# Editing a nanobody against a glyoxalase-like protein

The target is a glyoxalase-like domain-containing protein from Actinomycetes.

Target sequence: MGVEVQVTFDCADPGALVEFWAYAVGGTVQPPPDGFASWAEALTAWGVPISEHNSRSAVIDPGGVTPRLFFQRVPEPKTAKNRVHLDLRAAPGLTGASRTGSAWAT

Starting nanobody, numbered sequentially along its chain: QVQLQESGGGSVQAGGSLTLSCAASGYSIYFDDMGWFRQAPGKENEGVAAIDQNGYLITYADSVKGRFTISRDNAKDTVYLRMNSLKPEDTAIYYCASIHYSFRSYPPKIYWGQGTQVTVSS

Co-folded model of the target and the binder:
């Protein structure tokens, strides 16, 4: 069994997309490594210029139910329908919640 | 046991070239962000170059742009720093580092190598 899964989204705006998906799956935006108060601080220490601070983002589910969702900025606009979909089912007792999502880049 | 081990350091004249290697053992770097840092005597640790898991995002400190090239070979779990047109101010201990994303760990773990000395003579 030892295979971990990450789902990768090519997109125009990782920061916007990651907030939606964190809410949708009940996860959290990936926090920075210990020792840094923010990703901006961590990325600056790693020599990443401010213009690239929104080049990647991720959602993690500490409960281990949803695989890591990784969002990377690409220059290409979306020109075709996605070939892979993520379908969401709300947990029992969460009535009225949206249970539908597609993997797409905006 | 997770380890990052740098190699390829040494002494070189100004204008020369060196290539550093960083080999990971005990785990795969496939999902890691990788970077090179350096610390000159009496100075703070400085990020030199970084490369993301897919190789799509590659960044360099302004002081090394156009002279240094980071690359990765995930099949060998190895990251490289090719350093050209070396200057005396590049003299430092160079460290490899990873941000390791275990899909169950929260927050991610940073691993550091032991460092390799680069000395550039004028």
């Amino acid at each position: 069994m030892g295979v971990e899964v990450q789902v990768t989204f090519d997109c125009a705006d990782p920061g916007a997309l990651v907030e939606f998906w964190a809410y949708a799956v009940g996860g959290t935006v990936q926090p920075p490594p210990d020792g840094f108060a923010s990703w901006a601080e961590a990325l600056t220490a790693w020599g990443v210029p401010i213009s690239e601070h929104n080049s990647r983002s991720a959602v993690i589910d500490p409960g281990g139910v949803t695989p890591r969702l990784f969002f990377q900025r690409v220059p290409e606009p979306k020109t075709a329908k996605n070939r892979v979909h993520l379908d969401l089912r709300a947990a029992p007792g969460l009535t009225g919640a949206s249970r539908t999502g597609s993997a797409w880049a905006t | 046991q997770v380890q990052l081990q740098e190699s390829g350091g040494g002494s070189v004249q100004a204008g020369g070239s060196l290539t550093l290697s960083c080999a990971a053992s005990g785990y795969s770097i496939y999902f890691d962000d990788m970077g090179w840092f350096r610390q000159a005597p009496g100075k703070e640790n400085e990020g030199v170059a970084a490369i993301d898991q897919n190789g799509y995002l590659i960044t360099y400190a302004d002081s090394v742009k156009g002279r240094f090239t980071i690359s990765r070979d995930n099949a060998k779990d190895t990251v490289y720093l090719r350093m050209n047109s070396l200057k005396p101010e590049d003299t430092a201990i160079y460290y490899c580092a990873s941000i390791h994303y275990s899909f169950r760990s929260y927050p991610p773990k940073i691993y550091w190598g032991q460092g390799t000395q680069v000395t550039v003579s004028s």

Every structure and binding outcome here is a computational prediction, not a measurement.

1. Histidine in place of Phe31, glycine in place of Gln53, methionine in place of Ala97 and threonine in place of Pro108: binding is predicted to deteriorate sharply versus the reference, the best design so far, here the starting nanobody. The mutant cannot be placed reliably. In the reference, binder Phe31 and Gln53 meet target Gln6, Ala97 meets target Trp46, and Pro108 lies against target Pro32 and Pro33. Glycine cannot supply Gln53's side-chain hydrogen bond, but no single edit can be blamed.

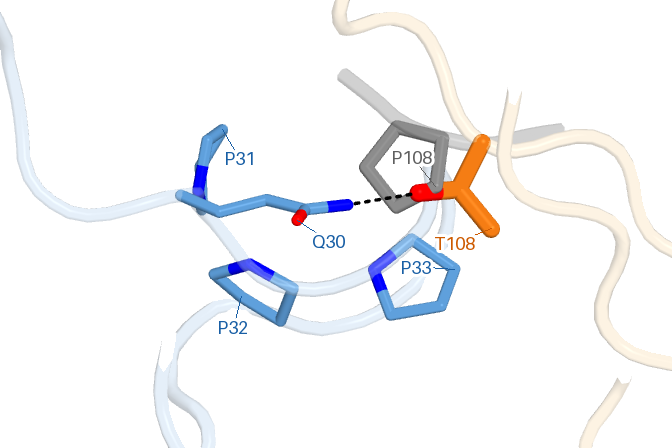
Threonine in place of binder Pro108 near target Gln30 to Pro33, with the old side chain gray, the new one orange and target residues blue. Only one of the repeated predictions is pictured each time, with dashes for its possible hydrogen bonds; a bond that most other predictions lack is treated as absent in the text.

2. As far as binding the target goes, tyrosine in place of Phe31, serine in place of Asp52 and histidine in place of Tyr106 are together predicted to be detrimental. Binder Tyr106 in CDR3 covers target Thr28, Pro31, Ile60 and Pro62, whereas histidine only grazes Gln30. The smaller, more polar ring may suit this largely nonpolar patch poorly. Contact with target Arg56 also fades, and the hydrogen bond to target Gln6 disappears.

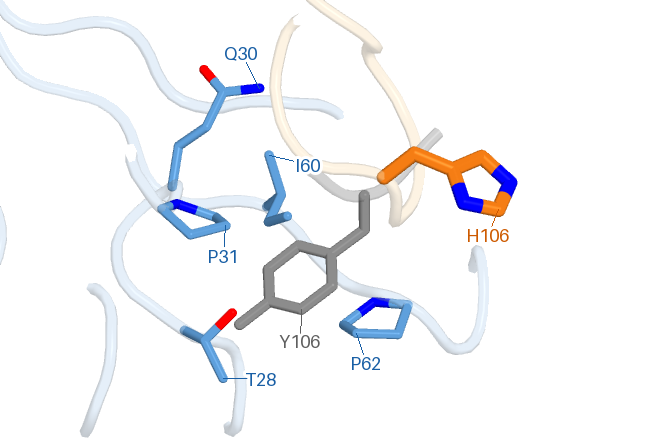
Histidine in place of binder Tyr106, with target Thr28, Gln30, Pro31, Ile60 and Pro62.

3. After threonine in place of Tyr101, glycine in place of Ser102, arginine in place of Ser105 and glutamate in place of Tyr106, the binder is expected to bind much more loosely. No dependable pose emerges. Binder Tyr101 normally rests against target Gln30, Trp39 and Arg68, so removing it along with Tyr106 plausibly strips CDR3 of broad packing surfaces.

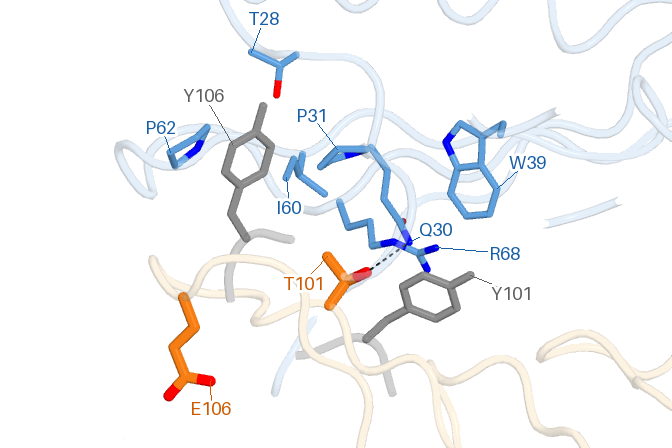
Threonine and glutamate in place of binder Tyr101 and Tyr106, with target Pro31, Trp39, Ile60 and Arg68.

4. Arginine in place of Tyr56, alanine in place of Ser98, lysine in place of Ser102 and isoleucine in place of Tyr106: predicted binding falls far below the reference. The mutant's position is uncertain. Of the replaced residues, only Tyr106 makes substantial contact. Isoleucine may lack its reach, although the added positive charges could also matter.

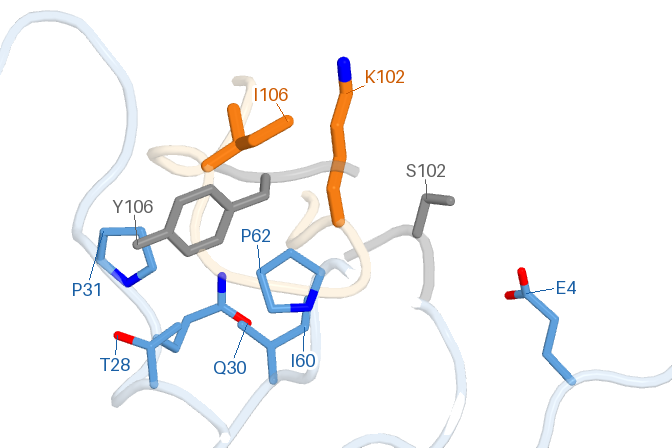
Isoleucine and lysine in place of binder Tyr106 and Ser102, overlaid on the reference pose near target Glu4, Pro31 and Ile60.

5. For target binding, isoleucine in place of both Thr59 and Ser102, leucine in place of Phe103 and tyrosine in place of Ile110 are predicted to be strongly detrimental. In the reference, binder Thr59 meets target Val48 and Pro49, Phe103 spans target Glu4 to Gln6 and Arg68, and Ile110 touches target Pro33. The replacements are largely hydrophobic, so shape may be at fault, but there is no trustworthy pose to inspect.

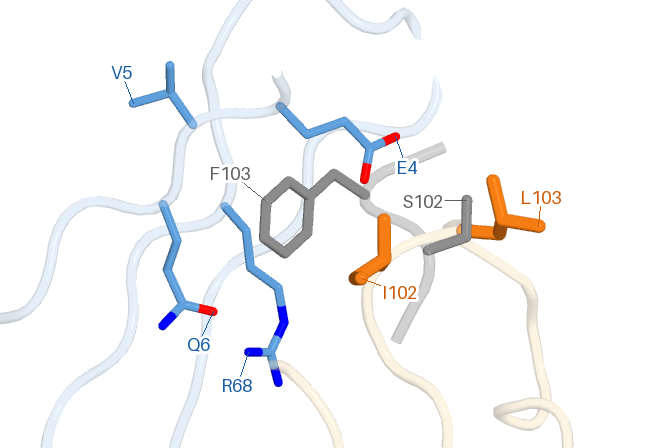
Leucine and isoleucine in place of binder Phe103 and Ser102, overlaid on the reference pose near target Glu4, Val5, Gln6 and Arg68.

6. With leucine in place of Phe31, valine in place of Gly35, glutamate in place of Tyr56 and alanine in place of Ile110, the binder is predicted to bind far more weakly. It finds no convincing placement. Alanine offers target Pro33 less surface, while valine adds bulk where binder Gly35 sits close to target Trp46. Either could contribute.

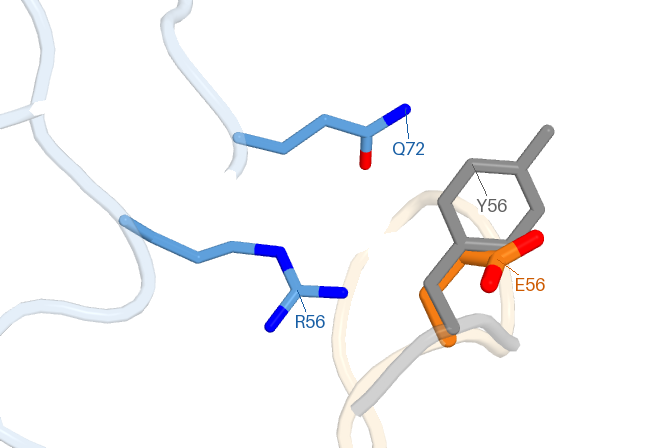
Glutamate in place of binder Tyr56, with target Arg56 and Gln72.

7. Tyrosine in place of Gln53, isoleucine in place of Leu57, glutamine in place of Ser102 and leucine in place of Phe103: modelled binding deteriorates greatly versus the reference. The complex is too uncertain to read. Binder Gln53 in CDR2 hydrogen-bonds to target Gln6 while lying against Phe70, and tyrosine may be too long to do both.

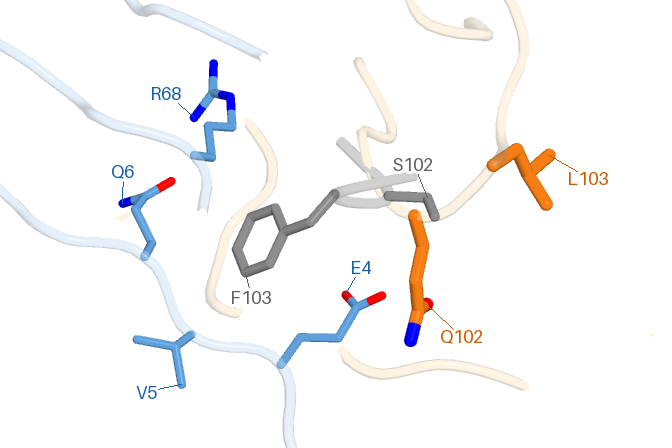
Leucine and glutamine in place of binder Phe103 and Ser102, overlaid on the reference pose near target Glu4, Gln6 and Arg68.

8. As far as binding goes, asparagine in place of both Asp33 and Phe103, methionine in place of Leu57 and arginine in place of Tyr101 are predicted to be very harmful. No reliable pose results. Neutral asparagine cannot keep binder Asp33's salt bridge to target Arg56, and arginine at 101 would bring positive charge near target Arg68. Electrostatics is thus a possible cause.

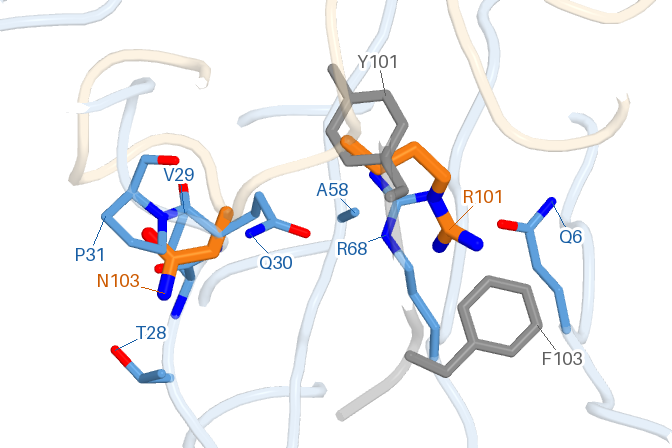
Asparagine and arginine in place of binder Phe103 and Tyr101, overlaid on the reference pose near target Gln6, Gln30 and Arg68.

9. After serine in place of Tyr30, histidine in place of Gln53 and leucine in place of Pro107, the binder is predicted to bind more tightly. Histidine, a ring with polar nitrogens, keeps both the hydrogen bond to target Gln6 and the contact with Phe70. Leucine shifts from proline's partners, target Pro33 and Asp34, to Pro31, and binder Tyr106 gains a backbone hydrogen bond to target Gln30. Binder position 30 makes no steady contact either way. The credit cannot be divided, and all three edits enter the reference.

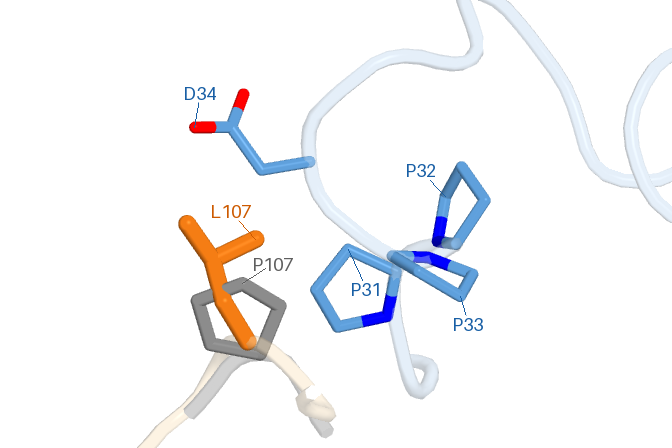
Leucine in place of binder Pro107, with target Pro31 to Asp34.

10. Phenylalanine in place of Ile99, tyrosine in place of Ser102 and tryptophan in place of Ser105: binding is predicted to drop steeply versus the new reference. The pose becomes unreliable. Binder Ile99 fits against target Pro33 and Trp46, and both serines skim target Ile60. Three bulky rings may overcrowd this part of CDR3.

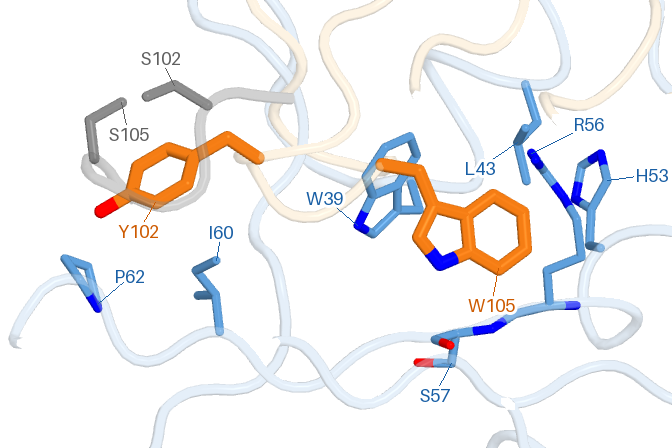
Tyrosine and tryptophan in place of binder Ser102 and Ser105, overlaid on the reference pose near target Trp39, Arg56, Ile60 and Pro62.

11. In terms of binding, asparagine in place of Asp33, methionine in place of Gly35, lysine in place of Asn54 and leucine in place of Tyr56 are predicted to be severely detrimental. The mutant has no settled placement. In this reference, binder Asp33 and Gly35 only brush target Trp46, Asn54 hydrogen-bonds to target Gln72, and Tyr56 leans on target Val74. Lysine may overshoot that hydrogen bond, and methionine may crowd the tryptophan.

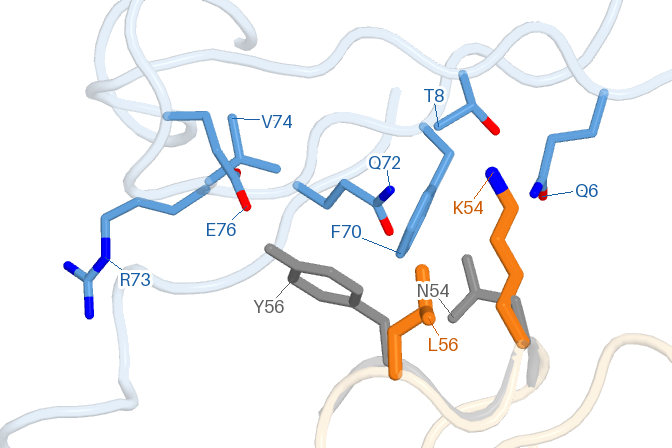
Leucine and lysine in place of binder Tyr56 and Asn54, overlaid on the reference pose near target Phe70, Gln72 and Val74.

12. Given arginine in place of Tyr56, glycine in place of Thr59 and phenylalanine in place of Leu107, the binder is expected to bind much less tightly. The replaced residues touch target Val74, Pro49 and Pro31, respectively. Charged arginine and tiny glycine seem poor partners for such nonpolar surfaces, though no credible pose is available to confirm this.

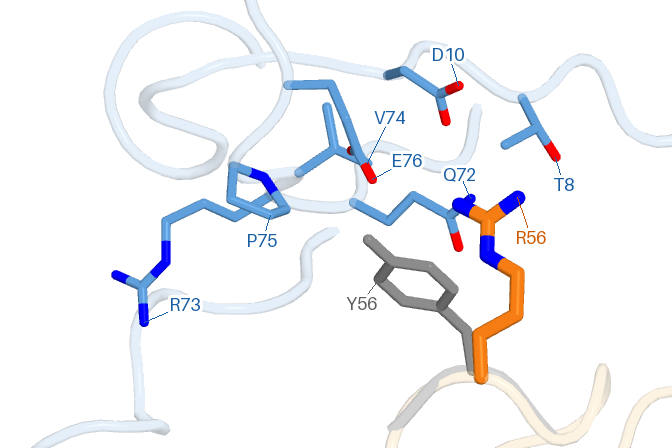
Arginine in place of binder Tyr56, overlaid on the reference pose near target Gln72, Arg73 and Val74.

13. Isoleucine in place of Phe31, glycine in place of both His53 and Asn54, and glutamine in place of Tyr106: predicted binding deteriorates versus the reference. The glycines give up the hydrogen bonds to target Gln6 and Gln72, and isoleucine only skims Gln6. Glutamine retains the backbone bond to target Gln30 and contact with Ile60 and Pro62. The loss therefore seems to lie more in CDR1 and CDR2.

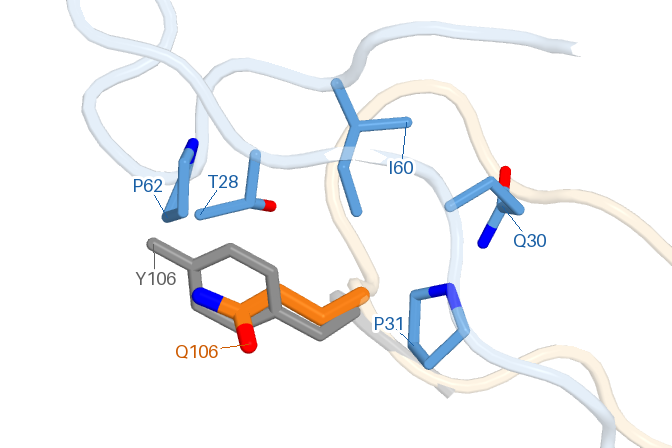
Glutamine in place of binder Tyr106, with target Thr28, Gln30, Ile60 and Pro62.

14. As far as binding the target goes, serine in place of both Gly55 and Phe103, phenylalanine in place of Leu57 and proline in place of Leu107 are predicted to be beneficial. Phenylalanine keeps leucine's contacts with target Glu52 and Arg56 and extends to Val48 and Ser55, plausibly through its broader face. The restored proline lies along target Pro31, Pro33 and Asp34, while binder Pro108 gains a backbone-to-backbone hydrogen bond with Asp34. Binder Ser55 makes no steady contact, Ser103 only faint ones, and Tyr106 loses its bond to target Gln30. Evidently the ring at 103 is dispensable in this combination. All four edits carry forward.

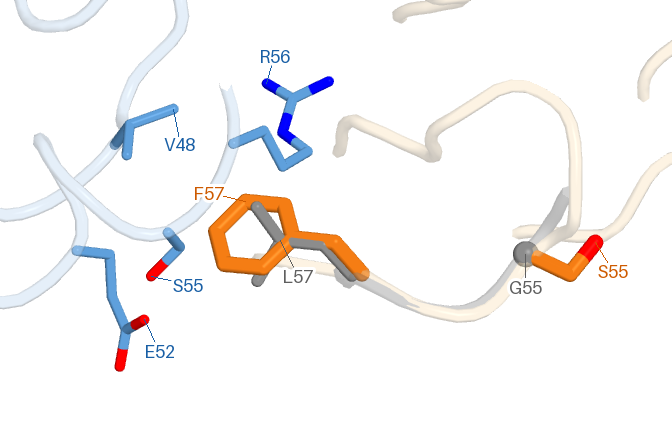
Phenylalanine and serine in place of binder Leu57 and Gly55, with target Val48, Glu52, Ser55 and Arg56.

15. After tyrosine in place of both Gly35 and Asp52, isoleucine in place of Tyr56 and tryptophan in place of Pro107, the binder is predicted to bind far more loosely. Yet the new rings reach target Trp46, Ser55 and Pro32, respectively. Meanwhile, isoleucine loses target Val74, binder Phe57 leaves target Arg56, and binder Ala97 leaves Trp46. The added bulk may displace established contacts, but this hardly explains so large a decline.

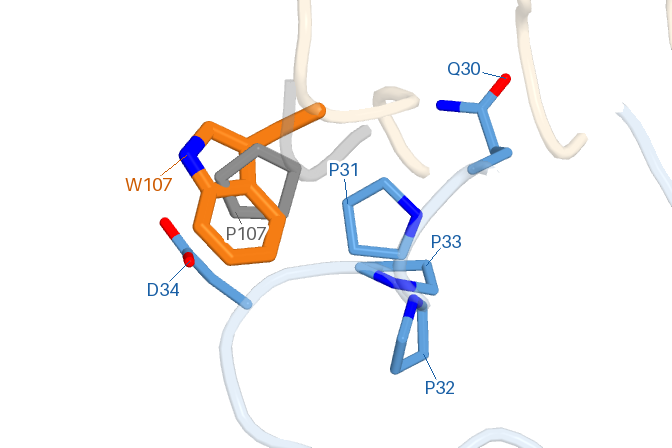
Tryptophan in place of binder Pro107, with target Gln30 to Asp34.

16. Asparagine in place of Asp33, aspartate in place of Asn54, threonine in place of Pro108 and serine in place of Ile110: computed binding worsens drastically versus the reference. No firm pose remains. The edits remove the charge pairing with target Arg56 and alter the partner of target Gln72. They also put polar side chains where binder Pro108 and Ile110 line the target's proline-rich loop, probably a poor match.

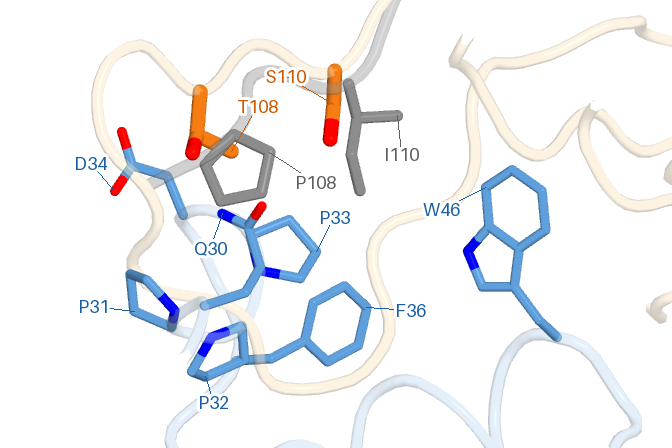
Threonine and serine in place of binder Pro108 and Ile110, overlaid on the reference pose near target Pro31 to Asp34 and Phe36.

17. For binding, isoleucine in place of Phe31, phenylalanine in place of Tyr56, asparagine in place of Phe57 and glycine in place of Ser98 are expected to be highly detrimental. Binder Phe56 preserves contact with target Gln72 and Val74. However, Asn57 retains only target Arg56, and Ile31 merely brushes Glu4, where the ring covered target Glu4 to Gln6. The backbone bond to target Asp34 also goes. Lost aromatic surface at binder positions 31 and 57 is a reasonable explanation.

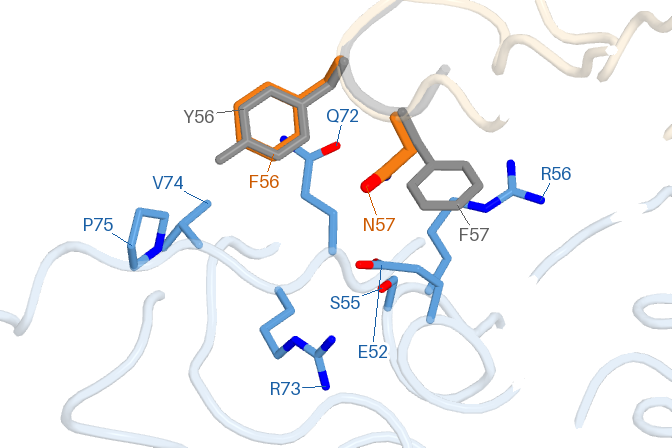
Phenylalanine and asparagine in place of binder Tyr56 and Phe57, with target Glu52, Arg56, Gln72 and Val74.

18. With arginine in place of His53, glutamate in place of both Phe57 and Tyr101, and valine in place of Ile110, the binder is expected to bind much more weakly. The mutant cannot be positioned with confidence. Charged chains replace three contacting rings, and glutamate at 57 would face target Glu52. Lost packing and charge repulsion may both contribute.

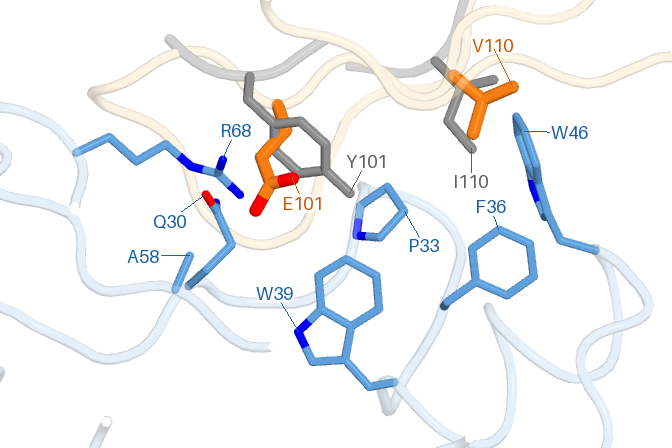
Glutamate and valine in place of binder Tyr101 and Ile110, overlaid on the reference pose near target Pro33, Phe36, Trp39 and Arg68.

The best design overall is mutant 14, whose interface is predicted with moderate confidence. It differs from the start by Ser30, His53, Ser55, Phe57 and Ser103.

Final sequence: QVQLQESGGGSVQAGGSLTLSCAASGYSISFDDMGWFRQAPGKENEGVAAIDHNSYFITYADSVKGRFTISRDNAKDTVYLRMNSLKPEDTAIYYCASIHYSSRSYPPKIYWGQGTQVTVSS

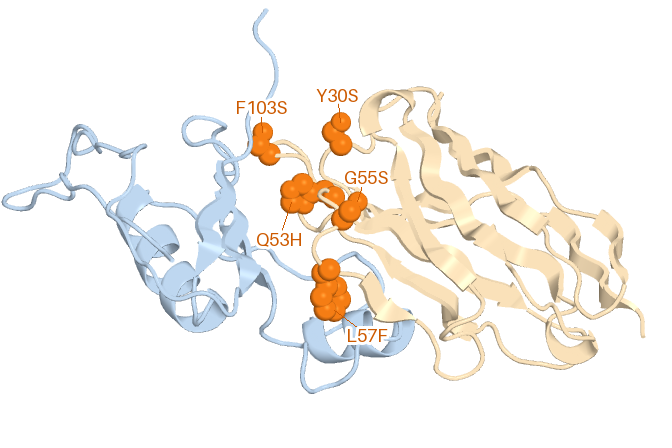
The final complex, with the target pale blue, the binder pale orange and side chains that differ from the start as orange spheres.

For this target, the predictions favor compact nonpolar side chains along its Pro31 to Phe36 loop, supplied by binder Ile99, Pro107, Pro108 and Ile110. Binder Phe37, Ala97 and Ile99 meet target Trp46. Aromatic rings are favored at binder 31 against target Glu4 to Gln6, at 56 against Val74, at 57 against Val48 and Arg56, at 101 against Trp39 and Arg68, and at 106 against Ile60 and Pro62. The preferred polar partners are binder Asp33 and Asp52 beside target Arg56, His53 for target Gln6, and Asn54 for target Gln72.

The predictions discourage replacing those rings with small or charged residues, neutralizing binder Asp33, and adding bulk at binder 35, 102 or 105. Since every mutant combines several edits, these preferences remain inferences about individual positions.